The target is a bacterial macro domain-containing protein. Its binding site combines an exposed β-strand, bearing aromatic and small aliphatic side chains, with a neighboring helix rich in charged residues.

Target sequence: MIREVEGDILLSGAQVIAHGIAPQDHFDSGLALALRERWPSMVRDYRHAAHARAPEPGGIWVWAGVDEQGKTQCIVNLITQGMLHSGRSAKPGKASLEDVGHALRELARYVRSEGVSSLALPCVATGVGGLDWSEVKPLVVRHLGDLEIPVILYEVYRKGVAAEEKLA

The starting design is a 73-residue minibinder: MRYRLRLGERVSFVSPNGTVRAERSPSGRTVRVEVNGIRYSITSPYREGDRVFFPIYVYDEDDNVTEFLIELR

The predicted pose of the binder on its target:
């Protein structure tokens, strides 16, 4: 069941937090920067993995373990964007609805196969990814709406504010 | 370092901060990790041909990282 909230997704009590990134994302701005500040080990591990074997758009990259604060955490990175190359530099490019849909399907598959008890995600692909939430939200509902767990959709980011998620 | 993990098998490996135990998930498709007091992560698998590897990262008190690759058999 999808519940829409406002608040700080980094304060979510959900077992899994998902968010959108690019294959060689540096986590330099917006929510990605907040994630880097909160889980620097995840970003370091992603950088190592992406250097050798970057995940492809439409896929997911899971990071699960014990974080810097000693907390068990699972983060699912949805690869919703490609890379934009300019000379020798590369940065996250625009998202596509096709890649978003594929990544959400893989997220749903992960939730079912691993017995995930609760999930939180933001308005994926609408910031740097450039998609309109009116186009992305139907995909979220299509792929995640049938999950028999709480799915907490953070539609408005409120730093430092714990949302009422009504998790069991 | 690389370790092989067959269905129903549990492998143990030693890190500077203690022992990490890994076993196949009930479905056999992923790896579960059991540790006490060790900061670690397990991340999405990758393939080399037909071989599938799950990275496990173990962090010590000085933030040094040891990588273990678990190959599913």
């Amino acid at each position: 069941m999808i519940r829409e909230v406002e608040g700080d997704i980094l304060l979510s009590g959900a077992q899994v937090i998902a968010h959108g990134i690019a294959p060689q994302d540096h986590f330099d701005s917006g929510l990605a920067l907040a994630l880097r500040e909160r889980w620097p080990s995840m970003v370091r591990d992603y950088r190592h993995a992406a250097h050798a074997r970057a995940p492809e758009p439409g896929g997911i990259w899971v990071w699960a373990g014990v974080d810097e604060q000693g907390k068990t955490q699972c983060i699912v990175n949805l690869i919703t964007q490609g890379m934009l190359h300019s000379g020798r530099s590369a940065k996250p490019g625009k998202a596509s609805l096709e890649d978003v849909g594929h990544a959400l399907r893989e997220l749903a598959r992960y939730v079912r196969s691993e017995g995930v008890s609760s999930l939180a995600l933001p308005c994926v692909a609408t910031g740097v990814g450039g998609l309109d939430w009116s186009e992305v939200k139907p995909l979220v509902v299509r792929h995640l709406g049938d999950l028999e767990i709480p799915v907490i959709l953070y539609e408005v980011y409120r730093k430092g504010v714990a949302a009422e998620e009504k998790l069991a | 370092m690389r370790y092989r993990l067959r269905l129903g098998e549990r492998v143990s490996f030693v890190s500077p901060n203690g022992t990490v135990r890994a076993e196949r998930s009930p479905s056999g498709r992923t790896v579960r990790v059991e540790v006490n007091g060790i900061r670690y992560s397990i991340t999405s698998p990758y393939r080399e041909g037909d071989r599938v590897f799950f990275p496990i990262y173990v962090y010590d008190e000085d933030d040094n990282v040891t990588e273990f690759l678990i190959e599913l058999r």

All structures and outcomes here are computed, and none has been confirmed by experiment.

The binder lays its loop from Arg39 to Ser44 along the target strand that runs from Ile60 to Val66, pairing with it through backbone hydrogen bonds. Binder Tyr57 and Tyr59 meet the helix around target Asp45. Each mutant is built on and compared with the reference, the best design so far, which is initially the starting design.

The first mutant, I42F/Y59H, is a poorer predicted binder. In the reference, binder Ile42 makes a backbone hydrogen bond with target Ala64, while Tyr59, on a strand, packs against target Ser41 and hydrogen-bonds to Asp45. The mutant cannot be placed reliably on the target. Histidine may be too short to reach the aspartate, or phenylalanine may crowd the paired backbones.

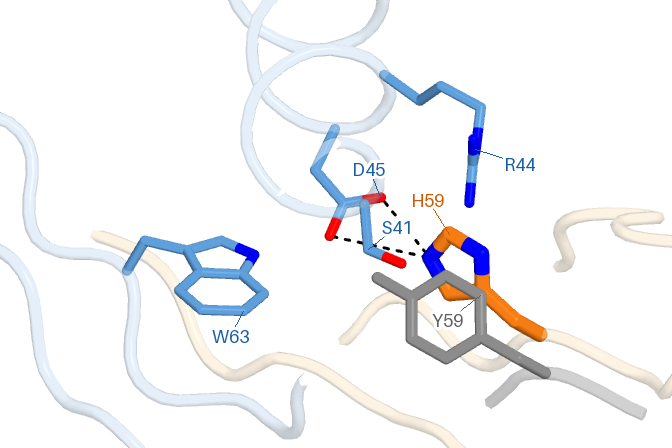
Y59H near target Ser41, Arg44, Asp45 and Trp63, with the old side chain in gray, the new one in orange and target residues in blue. These views use one predicted model apiece and draw its polar contacts as dashes; the description keeps to bonds found in a majority of the models.

R39D/P55M is strongly disfavored by the calculation. Binder Arg39 lies against target Asp67 and Glu68, forming a salt bridge with the latter, and hydrogen-bonds to target Ser41. Pro55, in a binder strand, has no lasting contact. No convincing complex emerges, plausibly because aspartate brings negative charge to an acidic patch, although replacing the proline could also affect the fold.

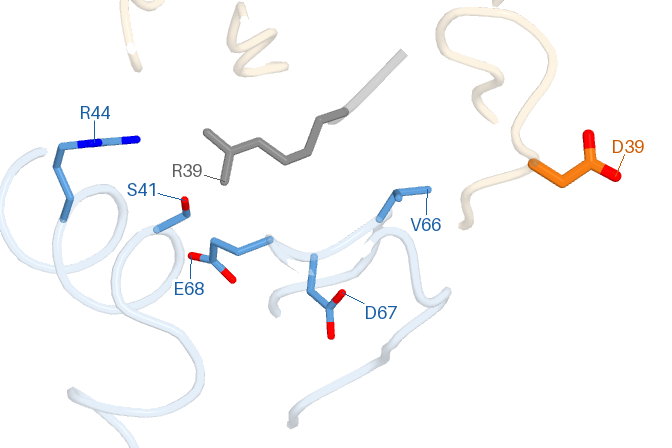
R39D with target Ser41, Arg44, Val66, Asp67 and Glu68.

I42V ranks about level with the reference and is not kept. Valine makes the same backbone hydrogen bond with target Ala64 and preserves the β-branching that suits an extended chain. Isoleucine's extra carbon apparently adds little.

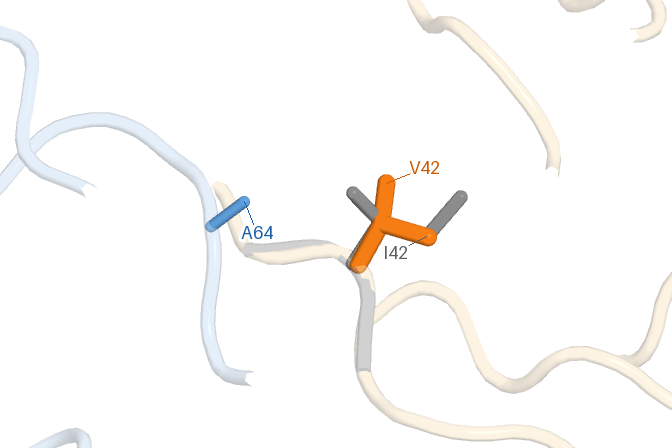
I42V beside target Ala64.

I42R/Y46H ranks lower. It puts a long, charged side chain on the residue that pairs with target Ala64, and shrinks binder Tyr46, a strand residue that only grazes target Arg53. The binding mode becomes uncertain. Losing a branched hydrophobic residue at 42 may matter, but the two effects cannot be separated.

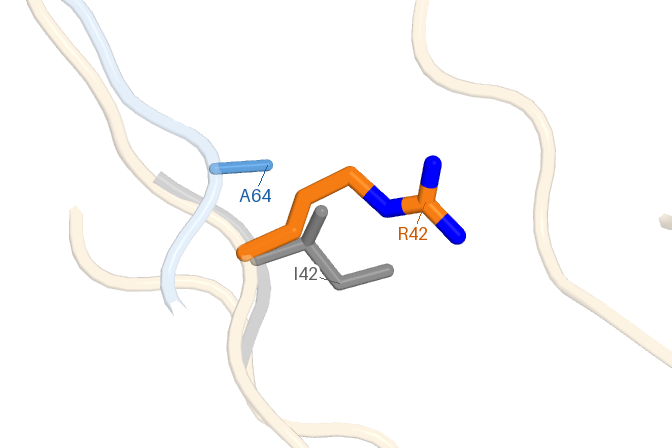
I42R beside target Ala64.

R39S is computed to be highly unfavorable, and the model finds no dependable placement for it. Serine is too short to lie along target Asp67 and Glu68 and cannot form a salt bridge. Since this single mutation adds no negative charge, losing arginine's reach and positive charge seems damaging enough, even though the arginine sits close to the like charge of target Arg44.

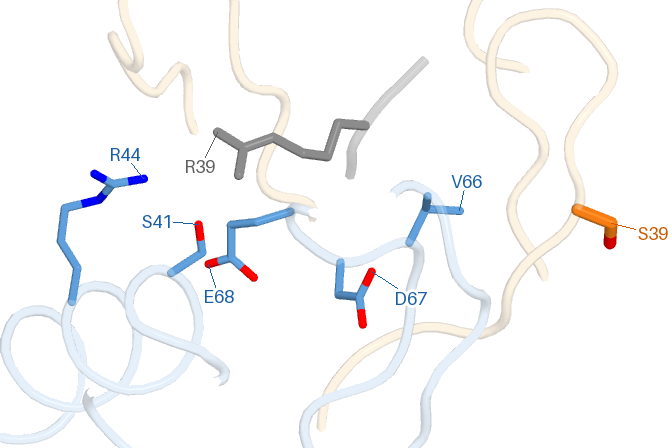
R39S with target Ser41, Arg44, Val66, Asp67 and Glu68.

With S41T, the design becomes a much poorer predicted binder. Binder Ser41, in the middle of the loop, packs on target Trp63 and hydrogen-bonds to both that residue and Asp45. Threonine retains the hydroxyl, yet the complex is no longer well defined. I infer that the space is too tight for an added methyl group, or that branching turns the hydroxyl away from its partners.

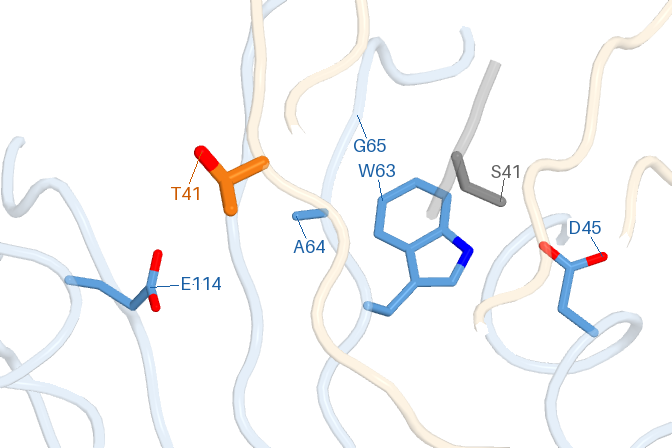
S41T among target Asp45, Trp63, Ala64, Gly65 and Glu114.

The calculation heavily disfavors T43I/S44V. Binder Thr43 rests against target Trp61 and Trp63. Ser44 packs on Trp61, pairs with the backbone of target Val62 and offers that backbone its hydroxyl as well. Valine cannot make this side-chain bond, and isoleucine may be too large against the tryptophans. Either could explain why the mutant does not dock convincingly.

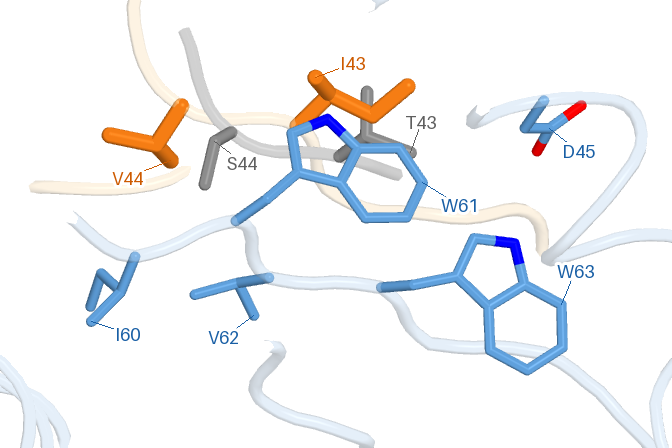
T43I/S44V along target Ile60 to Trp63, with Asp45 also drawn.

T43W/Y46E ranks far below the reference, with no trustworthy pose. A bulky indole at binder position 43 would probably struggle to fit against target Trp61 and Trp63 while the backbones stay paired. Glutamate at 46 might in principle complement target Arg53, but its own effect is hidden in the double mutant.

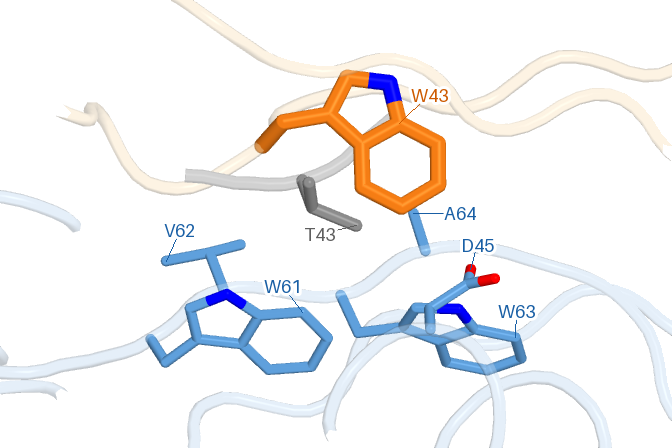
T43W with target Asp45, Trp61, Val62, Trp63 and Ala64.

T43V is a better predicted binder and becomes the reference. Valine packs on target Trp61 and Trp63 just as threonine does, with nearly the same shape but a methyl in place of the hydroxyl. That hydroxyl has no hydrogen-bond partner on the target, so the gain probably comes from presenting a wholly nonpolar surface to the rings without adding bulk.

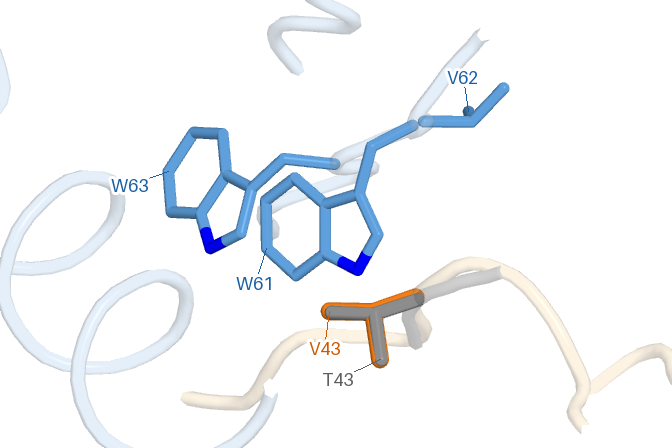
T43V against target Trp61, Val62 and Trp63.

I42L/V43D is computed to be very unfavorable, and its position on the target is unresolved. Leucine removes the β-branch from the residue pairing with target Ala64. Aspartate is the likelier cause, since it would press a charge against the tryptophans where valine packs, near the already negative target Asp45.

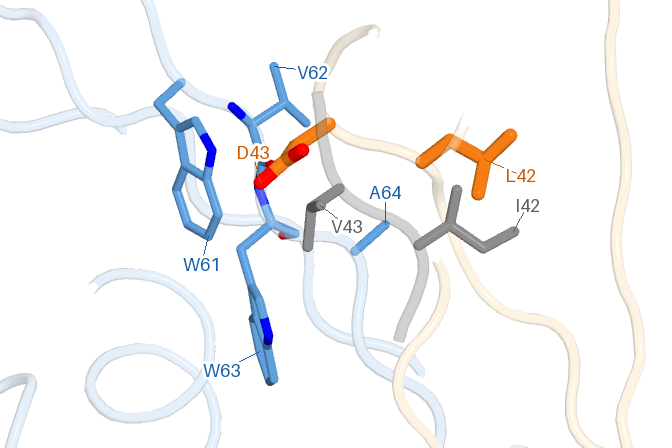
I42L/V43D along target Trp61, Val62, Trp63 and Ala64.

V20S/P45R ranks much lower and yields no reliable complex. Neither binder Val20, in a strand, nor Pro45, at the end of the binding loop, touches the target consistently, so lost contacts do not explain the result. The valine may support the fold, and the proline may hold the loop in shape.

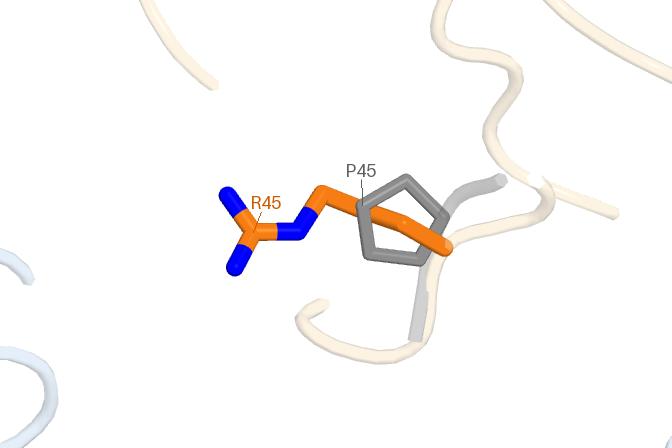
P45R, with no target residue near enough to be drawn.

I38M/R39I is a far poorer predicted binder. Binder Ile38 only brushes target Val66, Asp67 and Glu68, whereas Arg39 engages the acidic pair directly. Isoleucine at 39 offers these carboxylates neither charge nor hydrogen bonds. The lack of a settled pose echoes R39S, though the methionine may contribute.

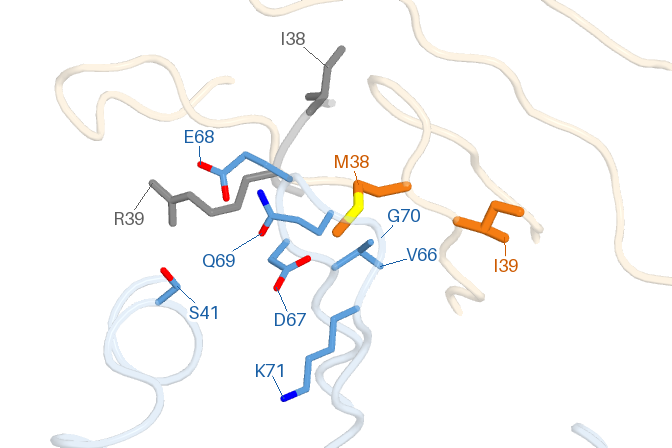
I38M/R39I near target Ser41 and the stretch from Val66 to Lys71.

N17R/Y40L is favored by the calculation and takes over as the reference, with Val43 retained. Binder position 17, in a loop, makes no sustained target contact as either asparagine or arginine. Leu40 keeps the tyrosine's backbone hydrogen bond and packing with target Val66, so an aliphatic side chain appears sufficient there. Elsewhere, binder Thr30 picks up packing and a hydrogen bond with target Glu114, and binder Arg47 gains a backbone hydrogen bond to target Arg53. This suggests a small reseating of the binder, which cannot be assigned to either mutation alone.

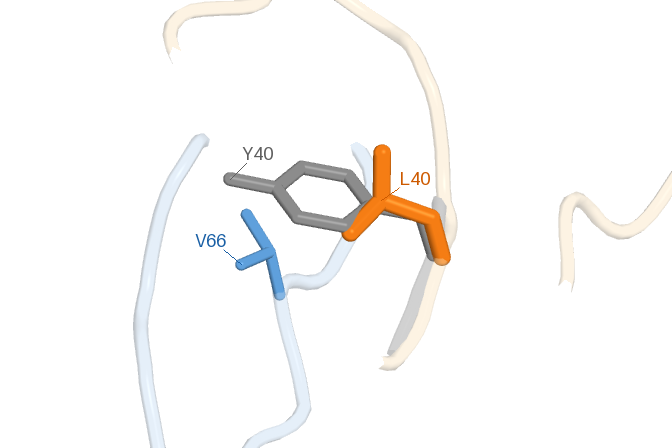
Y40L beside target Val66.

R39T/I42V ranks far lower. Binder Thr39 holds none of the arginine's contacts, while Val42 still pairs with target Ala64. Binder Leu40 loses its backbone bond to target Val66, and Thr30 leaves target Glu114. New packing appears on the helix, with binder Tyr57 on target Ala49 and binder Tyr59 and Val65 on target His48, but evidently does not compensate. Because I42V alone was neutral in the starting design, the likely cause is that removing Arg39 loosens this end of the loop.

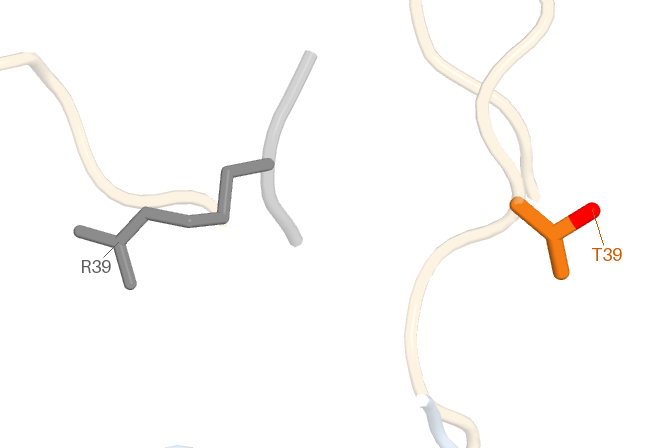
R39T, with no target residue within drawing range.

Y46R/R47Y is computed to be favorable, and both mutations pass into the new reference. Binder Tyr46, which by now packs on target Arg53, gives way to an arginine that lightly touches target Ala49 and Ala52. Tyr47 preserves the backbone hydrogen bond to Arg53. Binder Tyr57 gains packing and a hydrogen bond to the backbone at target Ala49, and binder Ser41 gains a bond to the backbone of target Val66. Meanwhile binder Thr30 loses target Glu114, and Arg39 loses its bond to target Ser41. The benefit may therefore lie in how the whole binder settles, and neither mutation can claim it separately.

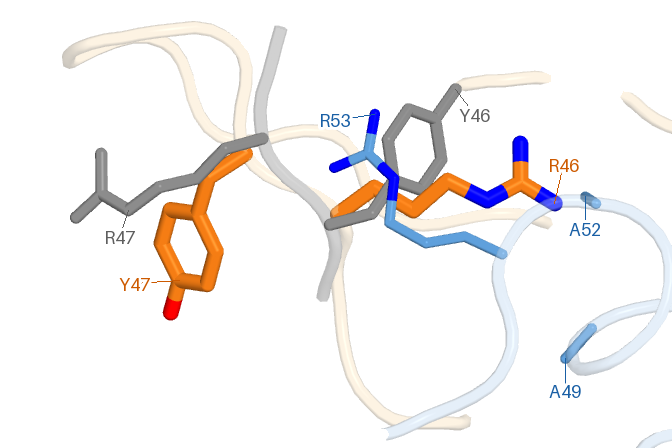
Y46R/R47Y near target Ala49, Ala52 and Arg53.

V43K is sharply disfavored by the calculation. Binder Val43 packs on target Trp61 in this reference, and with lysine no credible arrangement is found. Lysine can interact well with aromatic rings, but here its length and charge seem unsuited to a space that takes compact, neutral valine or threonine.

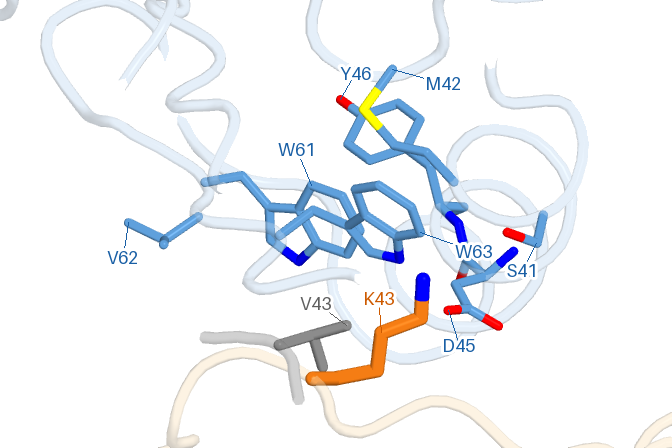
V43K with nearby target residues including Asp45, Trp61, Val62 and Trp63.

R46Y/N64D is a much poorer predicted binder. Tyrosine at binder position 46 trades the light contact with target Ala49 and Ala52 for renewed packing on Arg53. Position 64, in a binder strand, stays off the target as either asparagine or aspartate. These contacts do not account for so large a drop. The pair does make the binder more negative, which might matter near the target's acidic residues.

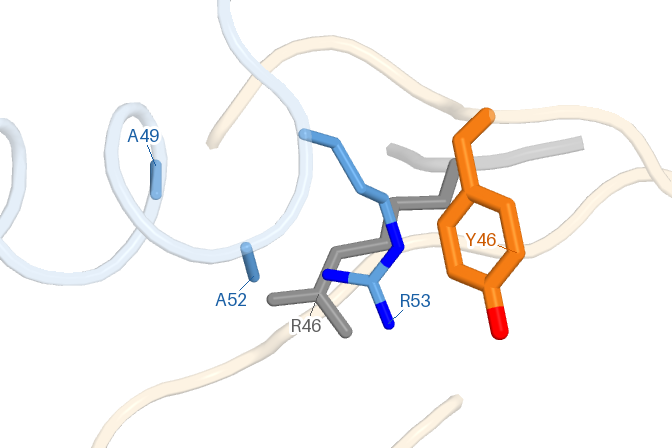
R46Y near target Ala49, Ala52 and Arg53.

The best design is thus N17R/Y40L/T43V/Y46R/R47Y, which ranks far above the start and has a confidently predicted interface.

Final sequence: MRYRLRLGERVSFVSPRGTVRAERSPSGRTVRVEVNGIRLSIVSPRYEGDRVFFPIYVYDEDDNVTEFLIELR

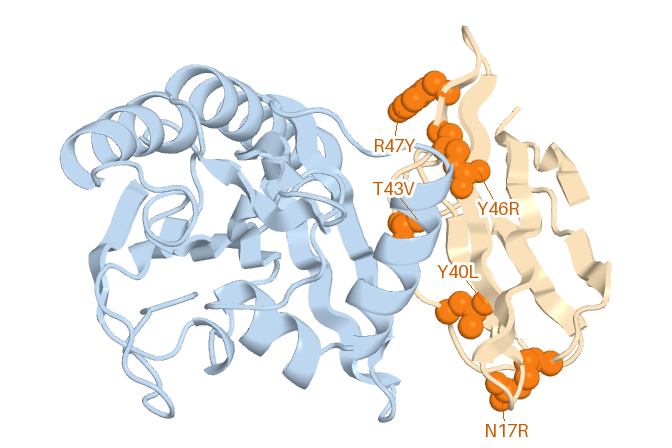
The whole final complex, with the target in pale blue, the binder in pale orange and side chains that differ from the start as orange spheres.

For this target, the predictions favor a binder loop that pairs its backbone with target Val62 and Ala64 and carries compact side chains. Binder position 41 wants serine, which fits against target Trp63 and Gly65 and bonds to the backbone of Val66. Position 42 accepts isoleucine or valine, and position 43 does best with valine against target Trp61. Ser44 is worth keeping for its hydroxyl bond to the Val62 backbone, although it was never changed alone. Arginine is preferred at 39, but in the final model it packs on target Val66 without the original salt bridge, so its length may matter as well as its charge.

On the helix, the favored design uses tyrosines that both pack and hydrogen-bond, with binder Tyr57 bonding to the backbone of target Ala49 and Tyr59 to Asp45. Binder Asp63 forms a salt bridge with target Arg44, and Val65 packs on target His48. Leu40 with Arg17, and Arg46 with Tyr47, are supported only as pairs. The calculations argue against shortening Arg39, adding even a methyl at 41, or placing bulk or charge at 43, and they suggest caution with residues such as Val20 and Pro45 that may shape the binder without touching the target.